# A nanobody against an arginine-rich face of a LysR family regulator

The surface covered by this nanobody consists of a helix rich in arginine, the strands beside it and a nearby loop. It belongs to a LysR family transcriptional regulator from Pseudomonadota, and the sequence shown may be a single domain of that protein.

Target sequence: MKPGESATETVLVDRERTIGFMGEAGRVYSTPSMVSDVEYACLRLIQKHLPEGQSSVGGHVAVDHLAPTPLGARVRISVTVTAVDGRRVTLDARVHDAIELVGSGTHVRHVVDIARQIRRIEDKSRRLAEGDV

Starting nanobody: QVQLQESGGGLVQPGGSLRLSCAASGSSISSYDMGWYRQDPGKGRELVALISSGGRTSYAGSVKGRFTISRDNAKNTVYLEMSSLKPEDTAVYYCNAAKLKSWPVSEEFWGQGTQVTVSS

Co-folded model of the target and the binder:
């Protein structure tokens, strides 16, 4: 994959993507949900360029939440590859609702072999079980 | 700093056997996870077998029971014993050394590859 690869996804701001601390009338697209939606959009873009048995894992994310989007509205998440350095992939993200830019940020992912990552996770699980946490 | 050189590839009939070797130089492999990958024409590189620095092994489902990975840290060498070979095992086989730097990033080295061809 090369710098310039991009994708746009539309997401409904459903109730699970909101947070209720300001009451029902104050439910808006939450910052954590925006981060999650950006991550998955980047994951899916990168995945289109990977052979079977590979995926990517997140290493860095920074998102500015610039404006609210109410429950029931839709957002567009546009992601673009800005750099590729071996297995390291840097992406830019822009999030719009129907009115304005509501989020922007940067995400870094690392291309990995799934089998190797699973083995590392299993090794760590064994170590944690032996360590009497 | 680890340089890897594969050997032992060649032409073999279905049902045959081969032993691949991966000789390492520049640094000891004792702290590295070692692996064998293969690449079919027109496809990406597929992980075939892994052996951790501690000696634990894992295999792709397609080769389980037929291939065996081993390491000899004293000789700085990793092996892939291949038996019951099938035409679908035809590929360039690559040796890989990997050591975790900062999760999920690994320091990683590759050999140049050795051709294995299984045909009647």
């Amino acid at each position: 994959m090369k710098p310039g690869e991009s994708a746009t996804e539309t997401v409904l701001v459903d109730r699970e993507r909101t947070i209720g601390f300001m009451g029902e009338a104050g439910r808006v697209y939450s910052t954590p949900s925006m981060v999650s939606d950006v991550e998955y959009a980047c994951l899916r873009l990168i995945q289109k360029h990977l052979p079977e048995g590979q995926s990517s894992v997140g290493g860095h994310v920074a998102v500015d939440h610039l404006a609210p989007t109410p429950l029931g509205a839709r957002v567009r998440i546009s992601v673009t590859v800005t750099a590729v350095d071996g297995r390291r992939v840097t992406l830019d993200a822009r999030v719009h609702d129907a009115i304005e830019l509501v989020g922007s940020g940067t995400h870094v992912r690392h291309v990995v072999d799934i089998a190797r990552q699973i083995r590392r996770i299993e090794d760590k699980s064994r170590r944690l079980a032996e360590g009497d946490v | 700093q680890v340089q890897l050189q594969e050997s032992g590839g060649g032409l073999v009939q279905p049902g045959g056997s081969l032993r691949l070797s991966c000789a390492a130089s520049g640094s000891s492999i004792s702290s590295y996870d070692m692996g064998w990958y293969r690449q079919d024409p027109g496809k990406g590189r597929e992980l075939v077998a892994l052996i951790s620095s501690g000696g634990r092994t894992s295999y792709a489902g397609s080769v389980k029971g037929r291939f065996t990975i081993s390491r000899d840290n004293a000789k700085n060498t990793v092996y892939l014993e291949m038996s019951s070979l099938k035409p679908e095992d035809t590929a360039v086989y690559y040796c890989n050394a990997a050591k975790l730097k900062s999760w999920p990033v690994s320091e990683e080295f590759w050999g140049q590859g050795t051709q294995v061809t299984v045909s009647s």

Numbering runs sequentially along each chain and follows no antibody scheme. The target's helix presents R116, R119, R120 and D123, its strands V57, H110 and D113, and its loop R87. Nothing here is measured: every structure and outcome is a computed prediction. Each variant is compared with the reference, the best design up to that point.

## 1. S52T + G54D + L100W

Predicted binding is improved by S52T + G54D + L100W, and this variant becomes the reference. In CDR2, T52 grazes target R119 as serine did, and position 54 has no steady partner before or after. In CDR3, tryptophan replaces leucine against target R120, offering a broad ring to the flat end of the arginine. Elsewhere, the backbone of binder R45 gains a hydrogen bond to target Q54, while binder W103 and S106 each lose one. No single change can be credited.

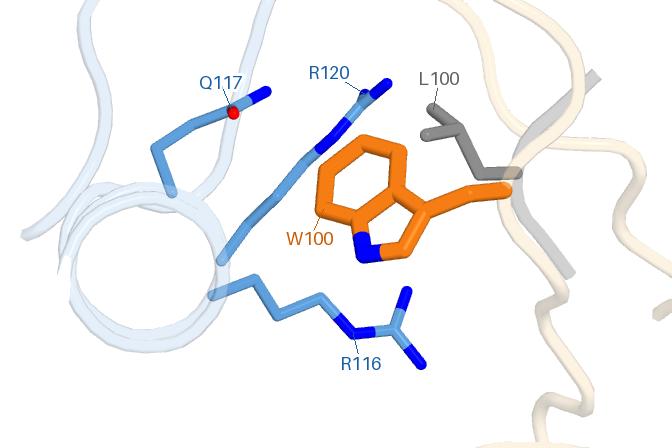
L100W beside target R116, Q117 and R120, with the old side chain gray, the new one orange and target residues blue. These views use one predicted model apiece and draw its polar contacts as dashes; the discussion ignores those that don't recur across predictions.

## 2. W103D

With W103D, predicted binding is greatly reduced. The CDR3 tryptophan lies against target V57 and R120, whereas the aspartate variant cannot be placed reliably on the target. A negative charge might seem suited to R120, but the position probably needs a large nonpolar surface.

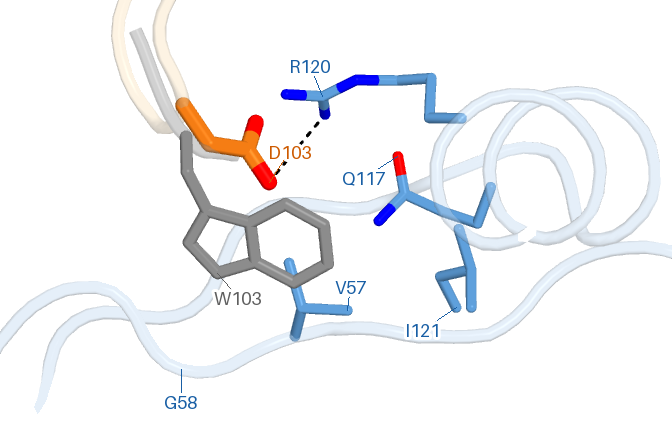
W103D with target V57, G58, Q117, R120 and I121.

## 3. S102T

S102T leaves predicted binding essentially unchanged, and serine stays. Both residues only brush target R120 from CDR3, so the added methyl group appears to find little to do.

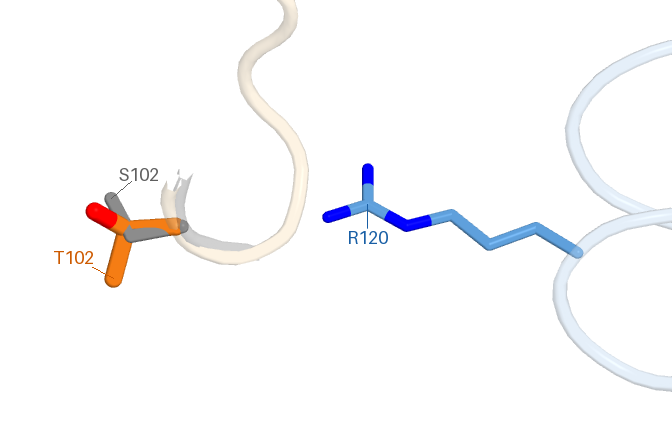
S102T near target R120.

## 4. E108D

The E108D variant is inferior by the score. In CDR3, glutamate both rests against target R87 and forms a salt bridge with it. The shorter aspartate keeps that bridge and adds one to target R116, but gives up the close packing. Binder S106 also replaces N96 as a hydrogen-bond partner of R116. Reach seems to matter here as well as charge.

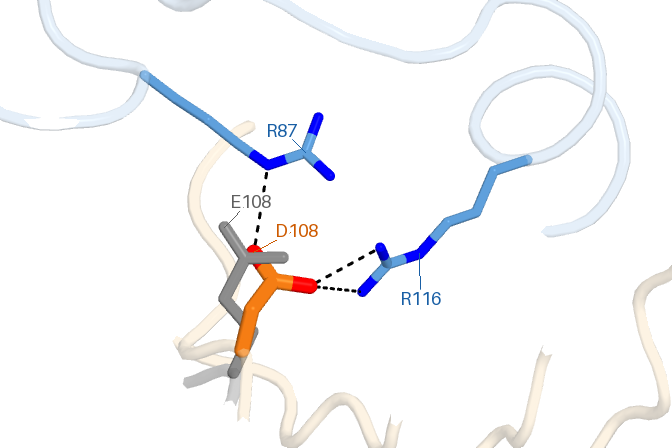
E108D with target R87 and R116.

## 5. M34Q + T57Y + P104L

Together, M34Q + T57Y + P104L sharply reduce predicted binding. In the reference, CDR1 residue M34 is marginal to target R116, CDR2 residue T57 hydrogen-bonds to target R119 through its backbone, and CDR3 residue P104 sits against target V57 and H110. The variant has no dependable docking position. Losing proline's rigidity could contribute, but the three effects cannot be separated.

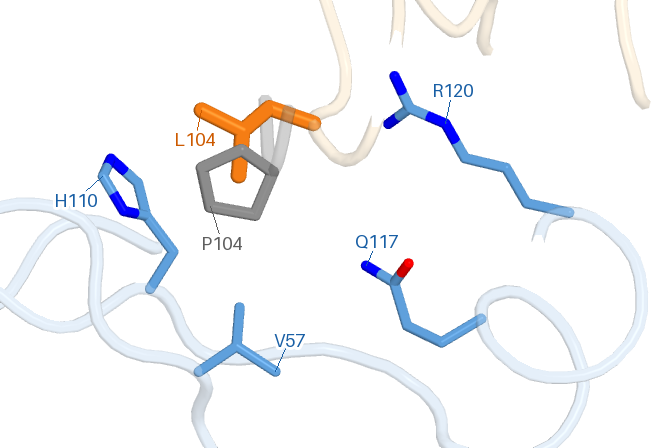
P104L, laid onto the earlier design's pose, with target V57, H110, Q117 and R120.

## 6. S31K + A98D + W100D

Predicted binding is reduced by S31K + A98D + W100D. Position 31 in CDR1 has no steady contact either way. In CDR3, D98 forms a salt bridge with target R116, which alanine only skimmed, and D100 stays against target R120 while pairing with it and R119. However, D98 also approaches the like charge of target D113, and the hydrogen bonds from binder R45 and N96 disappear. These costs may outweigh the new salt bridges.

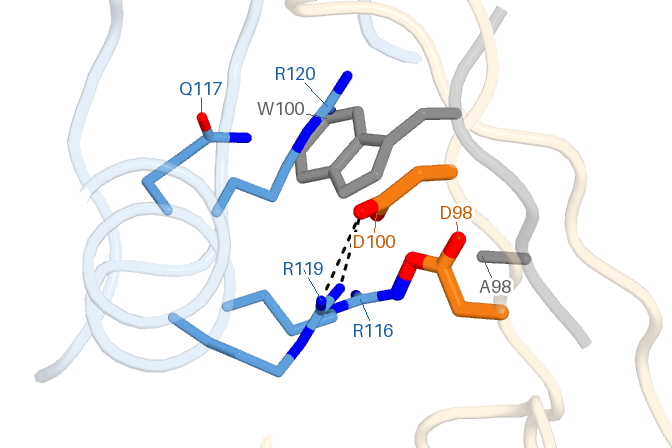
W100D and A98D with target R116, Q117, R119 and R120.

## 7. E108G

E108G is far inferior by the score. Glycine removes both the salt bridge and the packing against target R87, and no reliable complex emerges. Since aspartate costs less, the acidic group probably serves as an anchor, although glycine may also loosen the loop.

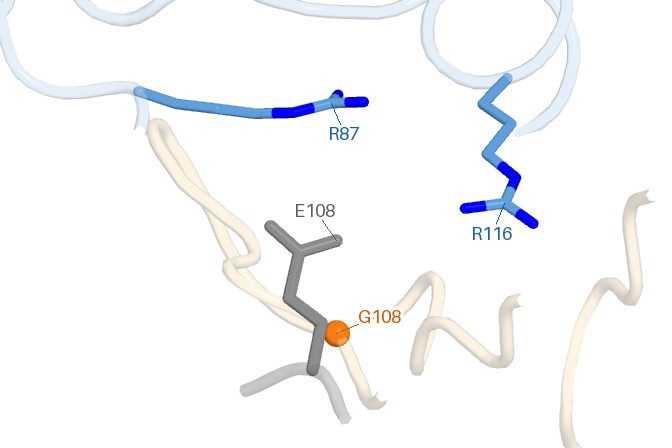
E108G with target R87 and R116.

## 8. D33R + L50Y + S58Q

A large reduction in predicted binding follows D33R + L50Y + S58Q. In the reference, binder L50 lies against target R116, D33 just reaches that arginine, and S58 skims target A115 and R119. The variant's placement is uncertain. An added positive charge facing the basic helix and a bulkier residue at 50 are both plausible, unproven causes.

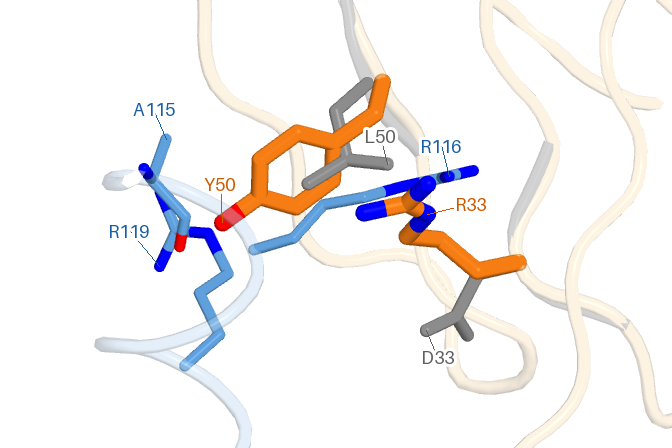
L50Y and D33R, laid onto the earlier design's pose, with target A115, R116 and R119.

## 9. S58D

S58D improves predicted binding and is carried forward. Where the CDR2 serine has only a glancing contact with target A115 and R119, aspartate settles against the alanine and forms a salt bridge with the arginine. A short acid apparently suits this spot, supplying a countercharge with little added bulk.

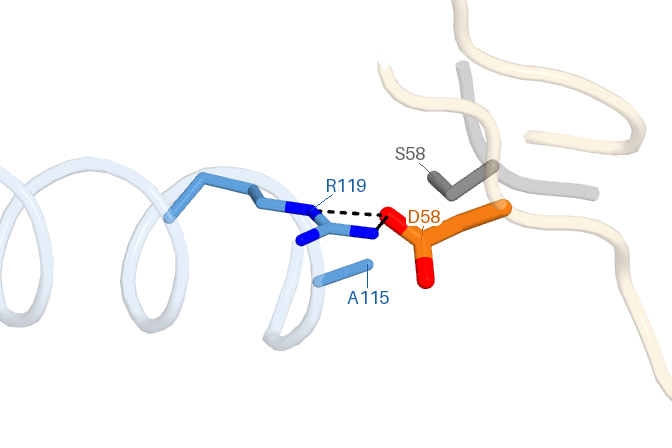
S58D with target A115 and R119.

## 10. W100Q

Predicted binding is about the same with W100Q, so tryptophan is retained. Glutamine still lies along target R120 and adds a hydrogen bond to it. Binder W103 gains a hydrogen bond to target Q117 but loses contact with I121. Polar gains may offset the smaller surface, and a ring at 100 appears optional.

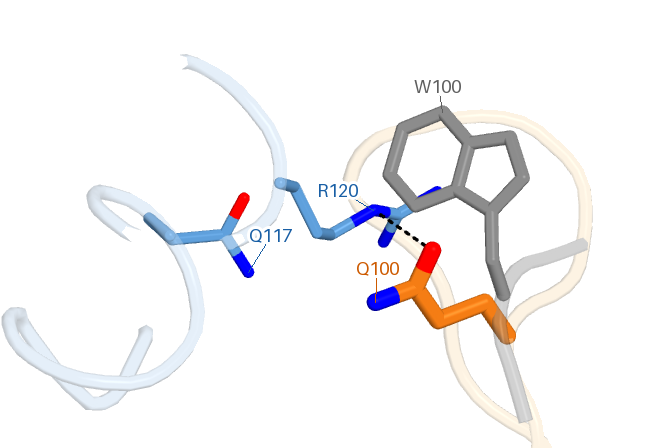
W100Q with target Q117 and R120.

## 11. G35R + T57H + D58N

The combination G35R + T57H + D58N is markedly inferior by the score. It puts a long cation at CDR1 position 35, where glycine lies at the fringe of target R116. It also replaces binder T57, whose backbone bonds to target R119, and neutralizes the acid paired with that arginine. The complex cannot be modelled with confidence. A more positive binder facing a positive helix is a reasonable explanation, but no change is isolated.

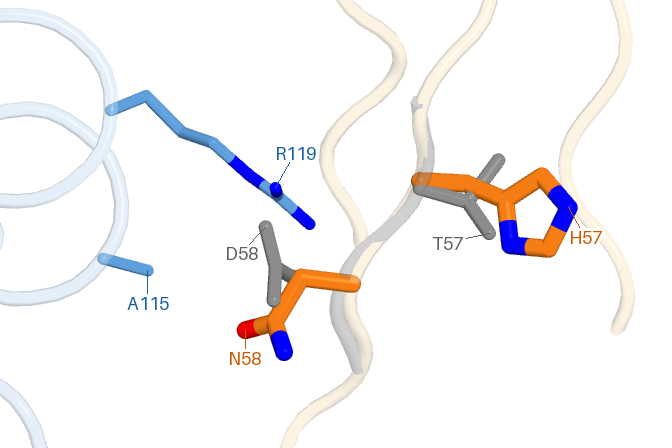
D58N and T57H, laid onto the earlier design's pose, with target A115 and R119.

## 12. T52S + R56H + P104A

T52S + R56H + P104A reduces predicted binding substantially. Binder T52, which by now rests against target R119, gives way to a serine that hardly reaches it. H56 hydrogen-bonds to R119 but lacks the arginine's salt bridge to target D123. A104 keeps the contact with target H110 and loses V57, while binder D58 loses its bridge to R119. The damage may be shared between CDR2 and CDR3.

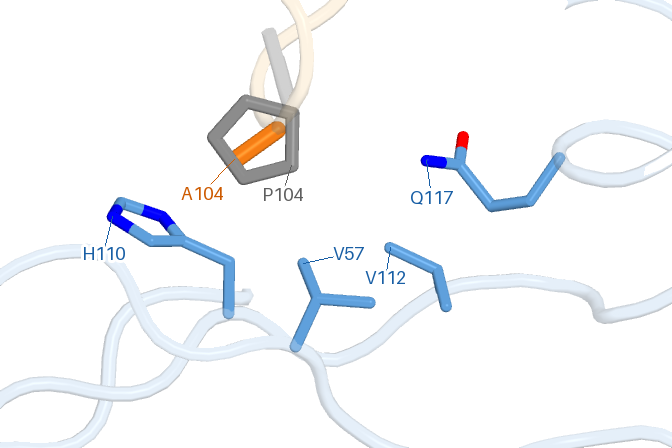
P104A with target V57, H110, V112 and Q117.

## 13. D58L

With D58L, predicted binding is reduced. Leucine preserves the contact with target A115 but cannot form the salt bridge to R119. Together with the serine comparison, this suggests that the value of D58 lies mainly in its charge.

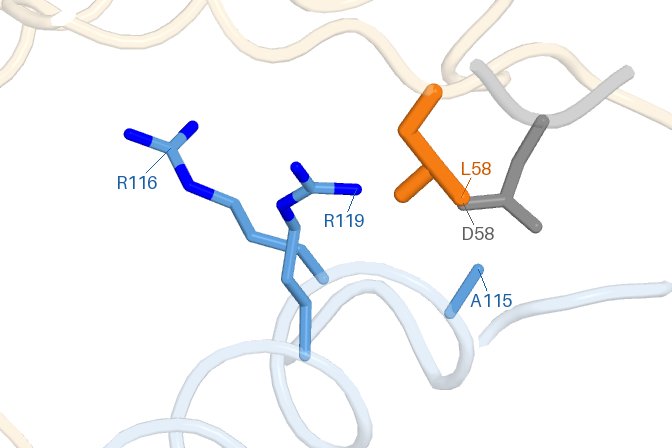
D58L with target A115, R116 and R119.

## 14. W100F

W100F leaves predicted binding effectively unchanged, and the reference stands. Phenylalanine covers target R120 as tryptophan does, and the backbone of binder P104 gains a hydrogen bond to that arginine. As with glutamine, lying alongside R120 seems to matter more than the exact side chain.

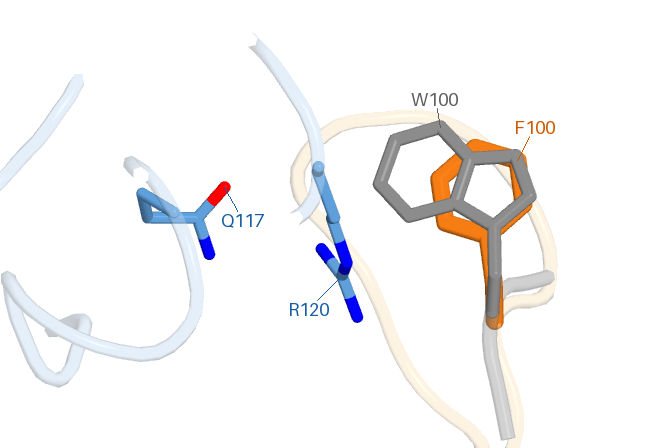
W100F with target Q117 and R120.

## 15. N96M

The N96M variant is superior by the score and becomes the reference. At the base of CDR3, asparagine's hydrogen bond to target R116 is exchanged for methionine's nonpolar contact. R116 gains a hydrogen bond from binder S106 and a salt bridge from E108, although framework Y37 loses a hydrogen bond to target R87. The flexible methionine plausibly cushions R116 while leaving its charged tip to other partners.

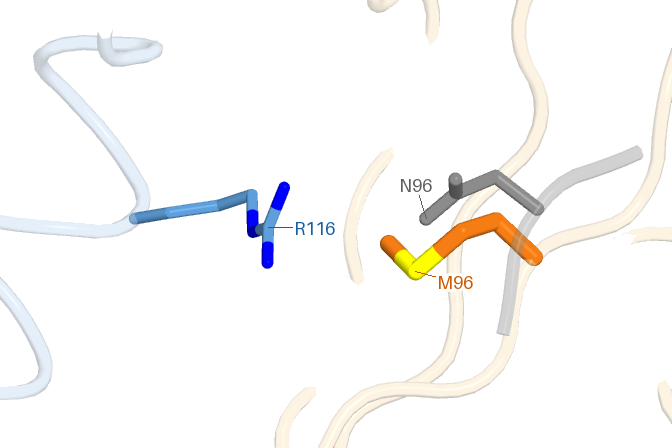
N96M beside target R116.

## 16. V105S

Predicted binding is reduced by V105S. Valine and serine both make only slight contact from CDR3 with target H110 and R120, so the local contacts do not explain the result. Around target R116, binder Y37, L47 and M96 lose their interactions while D33 gains a salt bridge. Valine may help indirectly by holding the loop's shape.

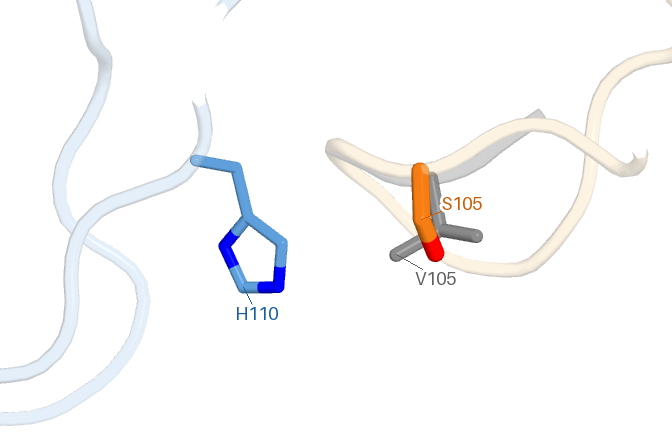
V105S near target H110.

## 17. R56N

R56N brings a steep reduction in predicted binding. The CDR2 arginine forms salt bridges with target E122 and D123, despite the like charges of target R119 and R126 nearby. Asparagine still touches R119 and avoids the repulsion, but loses both bridges. Binder Y37, L47 and M96 also lose their hold on target R116. Pairing with the two acids appears well worth the nearby repulsion.

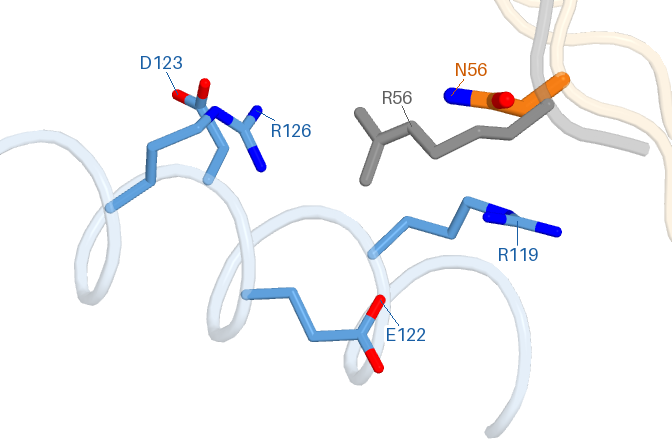
R56N with target R119, E122, D123 and R126.

## 18. W103R

W103R is heavily inferior by the score. The tryptophan spans target V57, R120 and I121, and with arginine in its place no convincing binding position is found. Since residues of either charge fare badly here, the likely requirement is a broad, uncharged side chain.

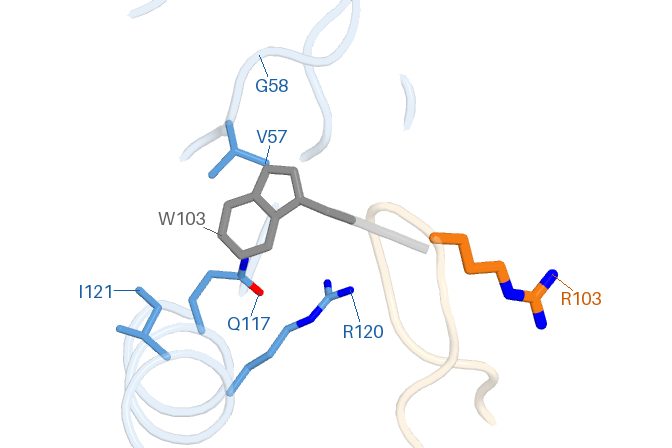
W103R with target V57, G58, Q117, R120 and I121.

## What this target wants from a binder

The best design overall is variant 15, which carries S52T + G54D + S58D + N96M + L100W. Its predicted binding is greatly improved over the start, although the modelled interface is only moderately confident.

Final nanobody: QVQLQESGGGLVQPGGSLRLSCAASGSSISSYDMGWYRQDPGKGRELVALITSDGRTDYAGSVKGRFTISRDNAKNTVYLEMSSLKPEDTAVYYCMAAKWKSWPVSEEFWGQGTQVTVSS

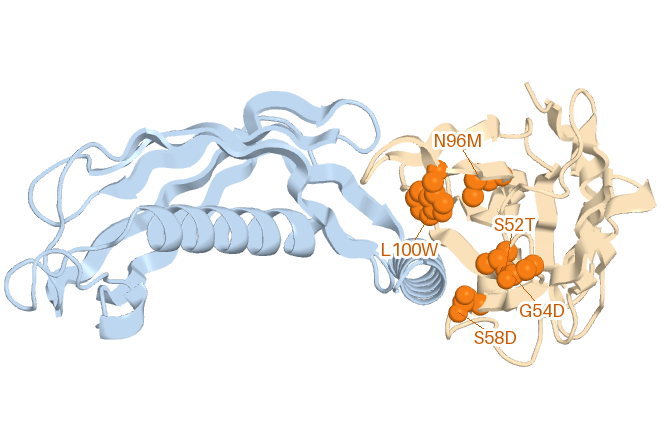
The whole final complex, with the target pale blue, the binder pale orange and side chains that differ from the start as orange spheres.

The predictions favor charges placed opposite specific partners. Binder position 108 prefers glutamate for target R87, position 58 aspartate for target R119, and position 56 arginine for target E122 and D123.

They also favor nonpolar contact. Binder W103 covers target V57, R120 and I121, with P104 beside it against target V57 and H110, though the proline is never changed alone. Binder M96 joins framework Y37 and L47 and CDR2 residue L50 around target R116. Valine is preferred to serine at binder position 105, while position 100 accepts tryptophan, phenylalanine or glutamine, and 102 serine or threonine.

The predictions argue against a charge at binder position 103, shortening E108, and neutralizing R56 or D58. Basic residues facing target R116 are suspect, though tried only in combinations, and extra acids in CDR3 do not necessarily help, even when they form salt bridges.